Nanobody design against TsaE, a tRNA threonylcarbamoyladenosine biosynthesis protein

Target, TsaE from a Bacteroidota bacterium: MVFKVVDLEQSFPLMMDYLLSQDQQKNIYLLKGDLGSGKTTFVKEFVQYLGGEGVHVDSPTFSIVNTYDFTGKIIHHFDLYRLESLEEIEDIGFMEYIDSGNTCFIEWPEKIAEFLPIERVVHIGITVSLNECREYSFS

Starting nanobody, numbered sequentially along the chain: QVQLQESGGGLVQAGGSLRLSCAVSGITFSEVNIYWYRQAPGKQRELVAIISKDGIIEYADSAKGRFTISRDNTKNTVYLQMDNLKPEDTAVYYCNAVRDRTFYWGQGTQVTVSS

Modelled complex:
């Protein structure tokens, strides 16, 4: 499914409702896109949509993982860009977060994508056009 | 009580056309976004098309160029015109209305495309 977004404020609710209507097992979101494409913004909008308006969502580039806990929900937000190997990813306890069953957003997921439970995974691609319009692909 | 009633399914030859309808009652139609989904036996439910309350329209890649979604606010009905049907389009088609993060589902209508 591809959303061509001209008005981000109007289109985000449609994309969020699409994601929330999926099989309840689908709760690992793999974010793919170039730097500045809007990966962290997508997580921020998702958190706000679920009632996390007061939650501070930042890029976990240096912390590797940020956890958001609000309204009885727990979301783990990863950025794996700085990790070079599967050993480094395992060393941060990555699989313990996955096995918790909580919702996970993973930026730069390429090294670990094939090891995730396929029934929980949604691939999210974000591309930016020359007009600063965005395309969001979900698969 | 909110109700969604799909209709217009049936058996059609490959290359043929069908028009599905989703009649919505028990809720203010102008406030809902409408999603068409389909589910083939043994497969996951997949999105086909969206029409928002504000007139935003989106299609799945499998539907682009063949399917057209529209809404008639005077009849509280959303339509899915399906042209150039293929055997791969065989599924139960579901209407989903969403307002304020609340999801309402129809019971579905069967579409069968013979080769």
């Amino acid at each position: 499914m591809v959303f061509k977004v001209v008005d981000l404020e109007q289109s985000f609710p449609l994309m969020m409702d699409y994601l929330l209507s999926q099989d309840q097992q689908k709760n690992i979101y793999l974010l793919k896109g170039d730097l500045g494409s809007g990966k962290t913004t997508f997580v921020k909008e998702f958190v706000q949509y679920l009632g996390g308006e007061g939650v501070h969502v930042d890029s976990p580039t240096f912390s590797i993982v940020n956890t958001y806990d609000f309204t009885g929900k727990i979301i783990h937000h990863f950025d794996l860009y700085r990790l070079e190997s599967l050993e480094e990813i395992e060393d941060i306890g990555f699989m313990e977060y996955i096995d918790s069953g909580n919702t996970c957003f993973i930026e730069w997921p390429e090294k670990i994508a094939e090891f995730l439970p396929i029934e929980r995974v949604v691939h999210i691609g974000i591309t930016v056009s020359l007009n600063e319009c965005r395309e969001y692909s979900f698969s | 009580q909110v109700q969604l009633q799909e209709s217009g399914g049936g058996l059609v030859q490959a290359g043929g056309s069908l028009r599905l309808s989703c009649a919505v009652s028990g809720i203010t139609f102008s406030e809902v976004n409408i999603y068409w989904y389909r589910q083939a036996p043994g497969k996951q439910r997949e999105l086909v098309a969206i029409i928002s309350k504000d007139g935003i329209i989106e299609y799945a890649d499998s539907a682009k160029g063949r399917f057209t979604i529209s809404r008639d606010n005077t009849k509280n009905t959303v339509y899915l015109q399906m042209d150039n049907l293929k055997p791969e389009d065989t599924a139960v088609y579901y209407c989903n209305a969403v307002r304020d993060r609340t999801f309402y589902w129809g019971q579905g209508t069967q579409v069968t495309v013979s080769s």

All structures and binding changes here were predicted by computer, and none was measured.

Trial 1 made F103H in CDR3, where the binder's Phe103 lay against target Asp17, Leu20 and Ser21. Introducing it left predicted affinity about the same, and the starting design remained the running best. His103 touched only Asp17. Binder Tyr35 moved its hydrogen bond from the target's Leu14 backbone to Asp17 and lost contact with target Tyr18.

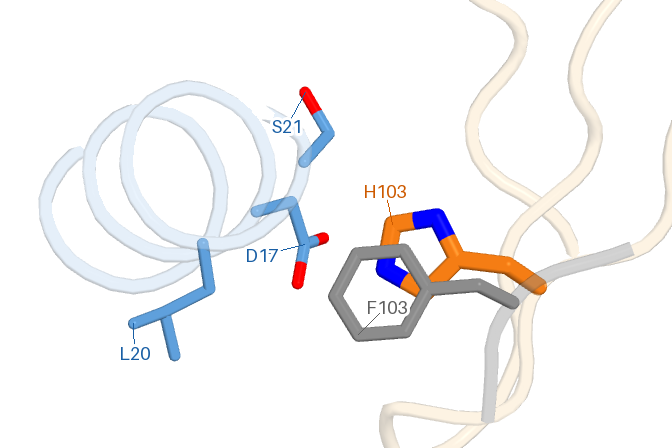
F103H beside target Asp17, Leu20 and Ser21, with the old side chain gray, the new one orange and target residues blue. Only one of the repeated predictions is pictured each time, with dashes for its possible hydrogen bonds; the text counts only contacts that most of the models share.

Trial 2 made V98F/R101G in CDR3. Val98 had touched target Asp17, while Arg101 rested on target Tyr49 and hydrogen-bonded to its backbone. Computed affinity turned out far lower, and no reliable complex emerged. Crowding by the phenylalanine or loss of the arginine's reach could have been responsible.

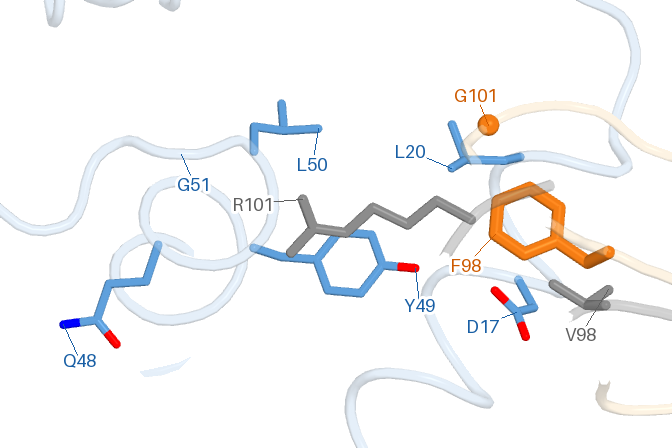
V98F/R101G near target Asp17, Leu20 and Tyr49.

Trial 3 made Y35I/E58T. In CDR1, Tyr35 had contacted target Leu14 and Tyr18 and hydrogen-bonded to the Leu14 backbone; in CDR2, Glu58 lay against target Met1 and Phe3. The prediction was a much worse binder, with no dependable placement. Isoleucine cannot supply tyrosine's hydrogen bond, although either replacement may have contributed.

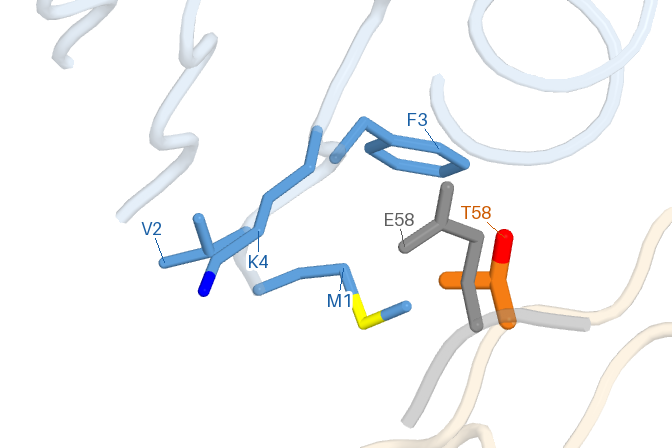
E58T near target Met1, Phe3 and Lys4.

Trial 4 made F103L, replacing the ring that covered target Asp17, Leu20 and Ser21. Bearing this replacement, the nanobody was predicted to bind far less strongly. Its position was uncertain, but the contrast with histidine suggested that a flat ring mattered more here than hydrophobicity.

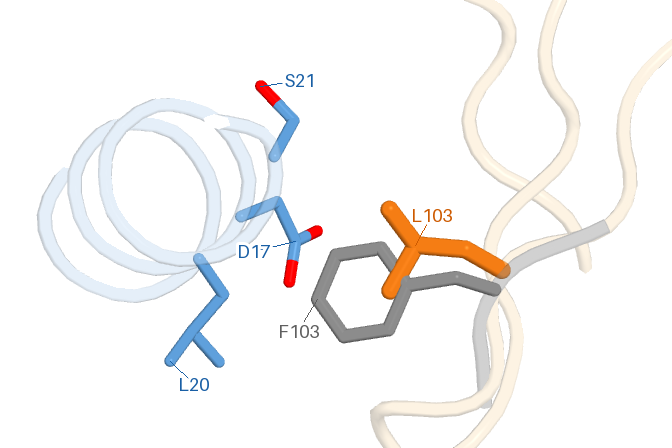
F103L beside target Asp17, Leu20 and Ser21.

Trial 5 made G55L/E58F in CDR2. Gly55 had no consistent target contact, and Glu58 touched target Met1 and Phe3. Following these replacements, the target was expected to be bound far better, and the variant became the running best. Leu55 made no lasting contact, whereas Phe58 met target Phe3, Ser11 and Leu14. An aromatic ring probably suited this largely nonpolar patch better than a carboxylate, though neither replacement was tried alone.

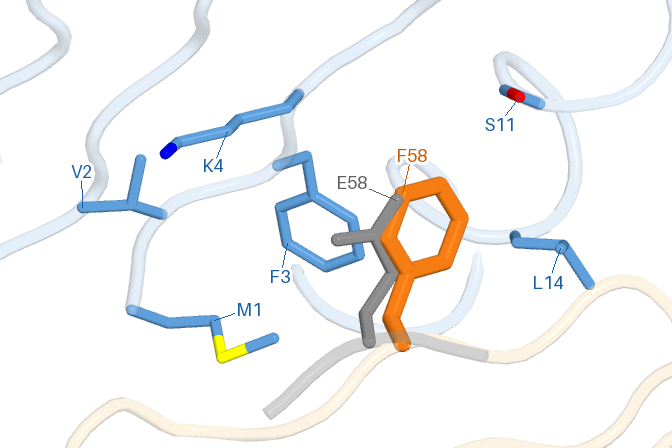
E58F among target Met1, Phe3, Ser11 and Leu14.

Trial 6 made F58G, removing the ring from target Phe3, Ser11 and Leu14. Introducing glycine sharply lowered predicted affinity and left the complex poorly defined. Since binder Leu55 was still present, this supported a direct role for Phe58 in covering the patch.

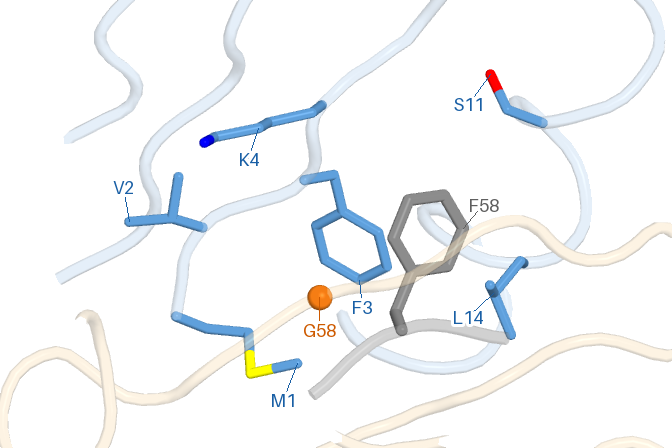
F58G near target Phe3, Ser11 and Leu14.

Trial 7 made S30I in CDR1, where serine had no regular contact with the target. Modelled affinity came out essentially unchanged, and the replacement was not kept. Ile30 found no partner either, so its added hydrophobic surface presumably went unused.

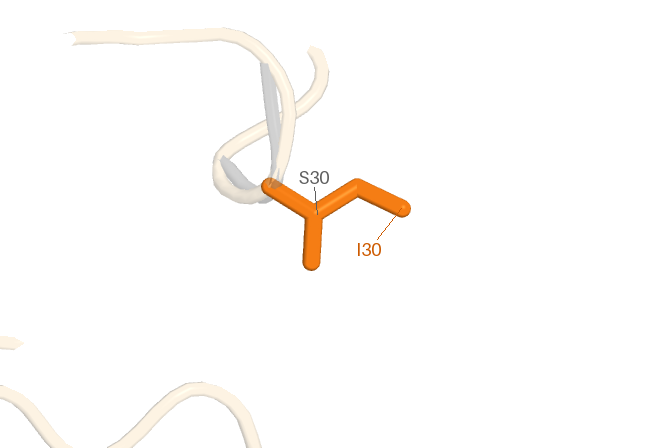
S30I, with no target residue near enough to draw.

Trial 8 made Y35M/F58P. Tyr35 had engaged target Leu14 and Tyr18, and Phe58 had covered target Phe3, Ser11 and Leu14. The variant was predicted to be a much poorer binder and could not be placed reliably. It lacked both rings at Leu14, and proline may also have strained the binder's backbone.

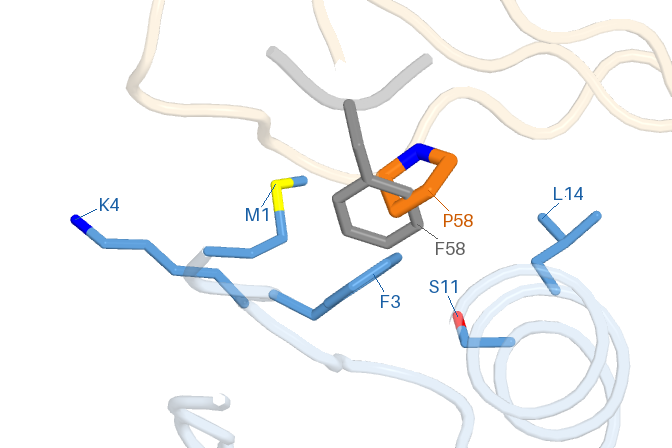
F58P near target Phe3, Ser11 and Leu14.

Trial 9 made F103G, removing the side chain that met target Asp17, Leu20 and Ser21. With glycine there, the nanobody bound less strongly in the model. Gly103 held no contact, binder Tyr35 traded its Leu14 hydrogen bond and Tyr18 contact for target Asp17, and binder Ile50 reached target Leu14. The loss was milder than with leucine on the starting design, perhaps because an ill-fitting side chain cost more than a gap.

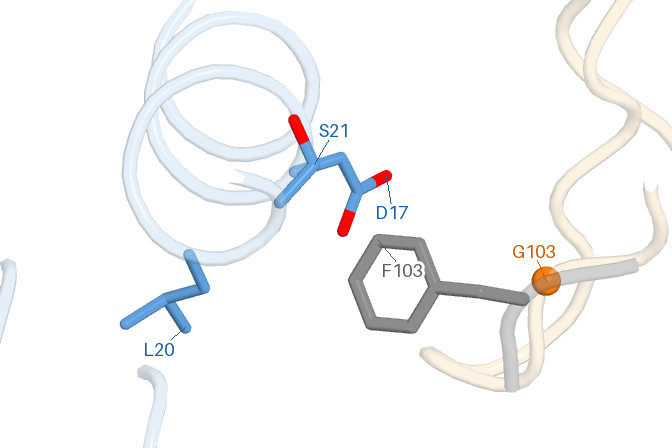
F103G beside target Asp17, Leu20 and Ser21.

Trial 10 made N33M in CDR1, where Asn33 touched target Leu14. Afterward, the target was predicted to be bound far worse than by the running best. No trustworthy arrangement was found; the longer methionine may not have fitted among the binder residues already surrounding Leu14.

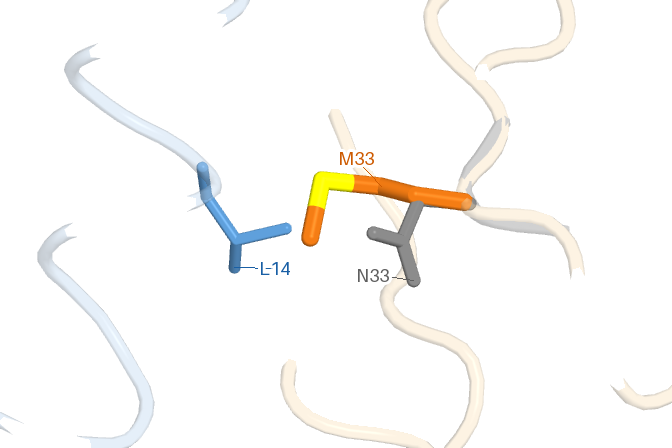
N33M beside target Leu14, with the variant laid onto the earlier design's pose.

Trial 11 made Y35N/F103W. Tyr35 had contacted target Leu14 and Tyr18, and Phe103 had met target Asp17, Leu20 and Ser21. Introducing the pair greatly reduced computed affinity. Trp103 kept the phenylalanine's partners, but Asn35 had none. Binder Tyr37 also left target Tyr18, and binder Arg101 lost its hydrogen bond to target Tyr49. Shortening residue 35 seemed the likelier cause, though tryptophan was not tested separately.

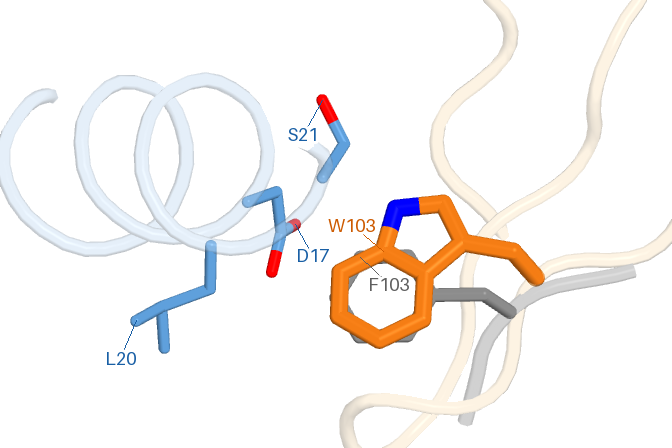
F103W beside target Asp17, Leu20 and Ser21.

Trial 12 made V98H/R101M. In the running best, Val98 touched target Asp17, while Arg101 lay along target Tyr49 and Leu50 and hydrogen-bonded to both backbones. Predicted affinity turned out much lower. His98 hydrogen-bonded to Asp17 and Tyr49, but Met101 only grazed target Leu20 and Leu50. Binder Tyr35 switched its hydrogen bond to Asp17, and both it and binder Tyr37 left target Tyr18. The new bonds apparently did not offset these losses.

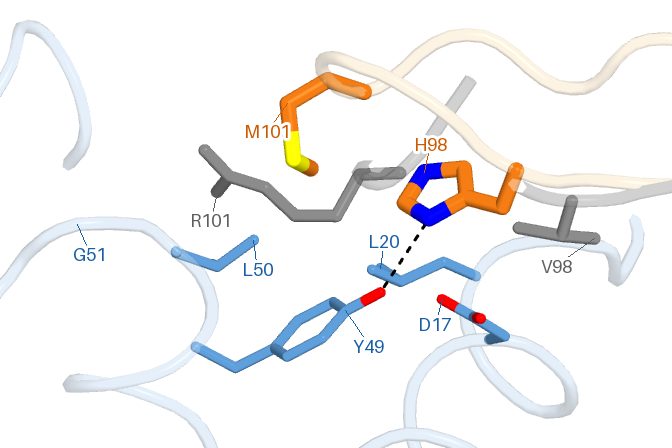
V98H/R101M near target Asp17, Leu20, Tyr49 and Leu50.

Trial 13 made I50L/R101N. Ile50, in CDR2, had touched target Phe3, and Arg101 had held target Tyr49 and Leu50. The model indicated a worse binder. The new leucine kept Phe3 and added target Leu14, while Asn101 hydrogen-bonded to Tyr49 but missed the target's Leu50. Binder Tyr35 and Tyr37 shifted as in trial 12. Asparagine may have been a partial, shorter substitute for arginine, but the two replacements were not separated.

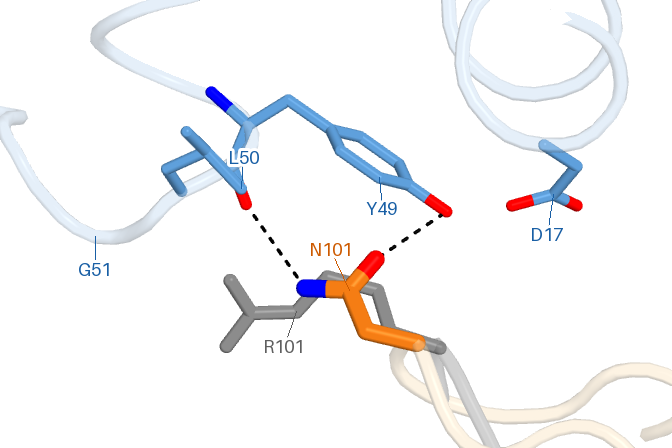
R101N near target Asp17, Tyr49 and Leu50.

Trial 14 made Y35K, replacing the tyrosine that lay on target Leu14 and Tyr18 and bonded to the Leu14 backbone. Bearing lysine, the nanobody was expected to bind much more weakly, and its placement was unresolved. A flexible, charged chain probably could not replace the ring and hydroxyl, consistent with the paired replacements at this position.

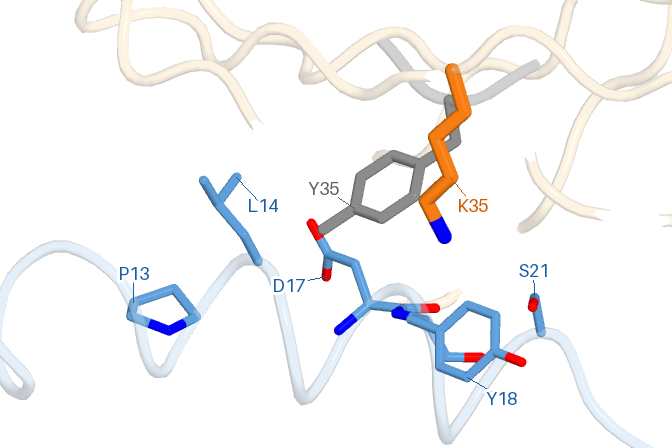
Y35K among target Leu14, Asp17 and Tyr18.

Trial 15 made N33V/R101M, changing the residues that touched target Leu14 and the target's Tyr49 and Leu50, respectively. Following the pair, modelled binding was far worse than for the running best, with no reliable structure to inspect. Branched valine may have fitted poorly, and methionine's side chain could not donate hydrogen bonds.

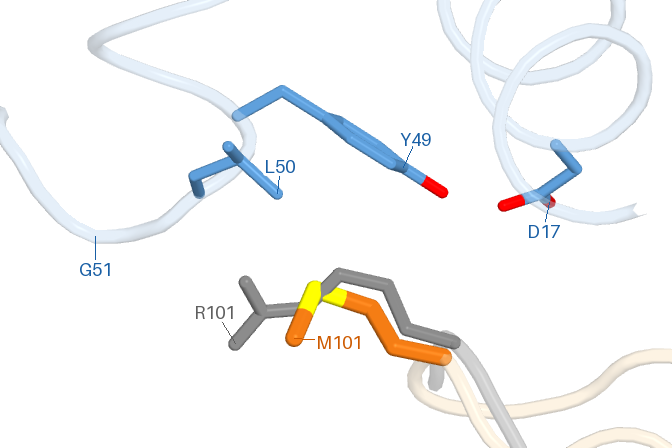
R101M near target Tyr49 and Leu50, with the variant laid onto the earlier design's pose.

Trial 16 made F103H, now alongside G55L/E58F, with Phe103 still against target Asp17, Leu20 and Ser21. Introducing histidine raised predicted affinity, and this variant became the running best. His103 again touched only Asp17, but this time binder Tyr35 kept its hold on target Leu14 and Tyr18. A polar ring may suit the neighboring carboxylate, though the contacts did not fully explain the gain or the difference from trial 1.

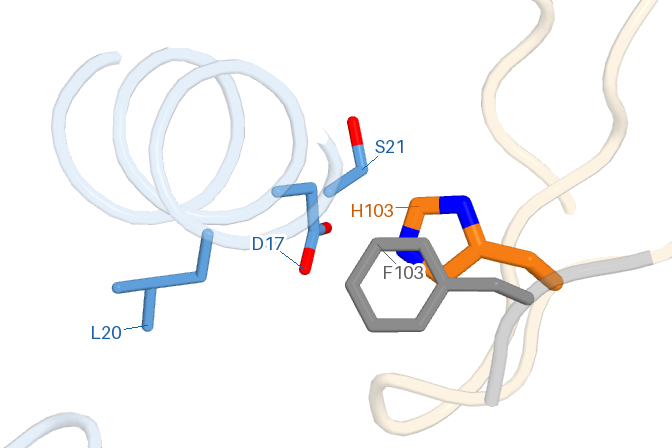
F103H beside target Asp17, Leu20 and Ser21.

Trial 17 made R101I, where Arg101 now rested on target Tyr49 and hydrogen-bonded to its backbone. Computed affinity came out far lower. Ile101 still touched Tyr49 but made no hydrogen bond. Binder Tyr35 and Tyr37 left target Tyr18, while Tyr35 gained target Asp17 and binder Ile50 gained target Leu14. This suggested that nonpolar contact alone was insufficient at position 101.

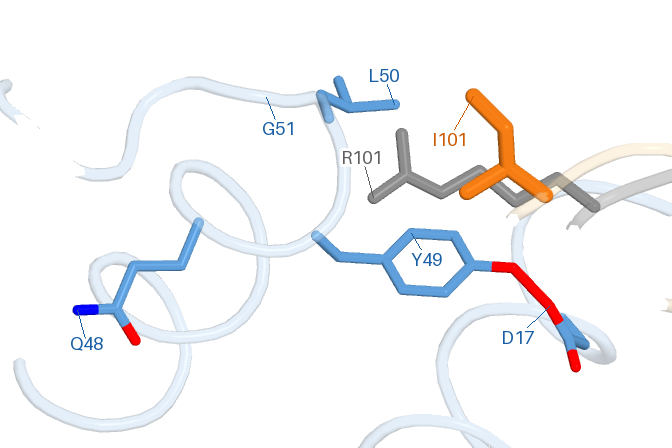
R101I near target Gln48, Tyr49 and Leu50.

The best design overall carried G55L/E58F/F103H. Its interface was modelled with confidence, and it was predicted to bind far better than the starting nanobody.

Final sequence: QVQLQESGGGLVQAGGSLRLSCAVSGITFSEVNIYWYRQAPGKQRELVAIISKDLIIFYADSAKGRFTISRDNTKNTVYLQMDNLKPEDTAVYYCNAVRDRTHYWGQGTQVTVSS

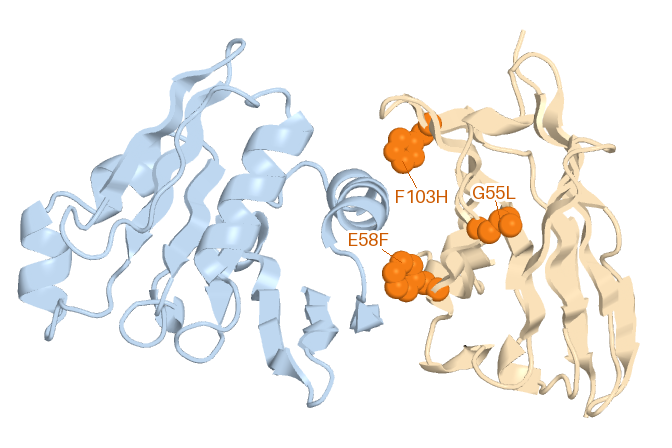
The whole final complex, with the target pale blue, the binder pale orange and the side chains that differ from the start as orange spheres.

The predictions favored a binder that covered the target's nonpolar Phe3, Leu14 and Tyr18 with aromatic side chains: phenylalanine at binder position 58, and tyrosine at 35, which also hydrogen-bonded to the Leu14 backbone. They favored a compact asparagine at 33, a long hydrogen-bond donor such as arginine at 101 for the target's Tyr49 backbone, and a flat ring at 103 beside target Asp17, with histidine preferred once G55L/E58F was present. Binder Ile50 and Val98 were retained, but like position 55 they were changed only in pairs, leaving their own preferences uncertain.

The predictions argued against removing the rings at 35 or 58, placing methionine at 33, making 101 nonpolar, or putting leucine or glycine at 103. Extra hydrophobic bulk at 30 brought no predicted benefit, and neither did any variant that gained hydrogen bonds while giving up contact with target Tyr18.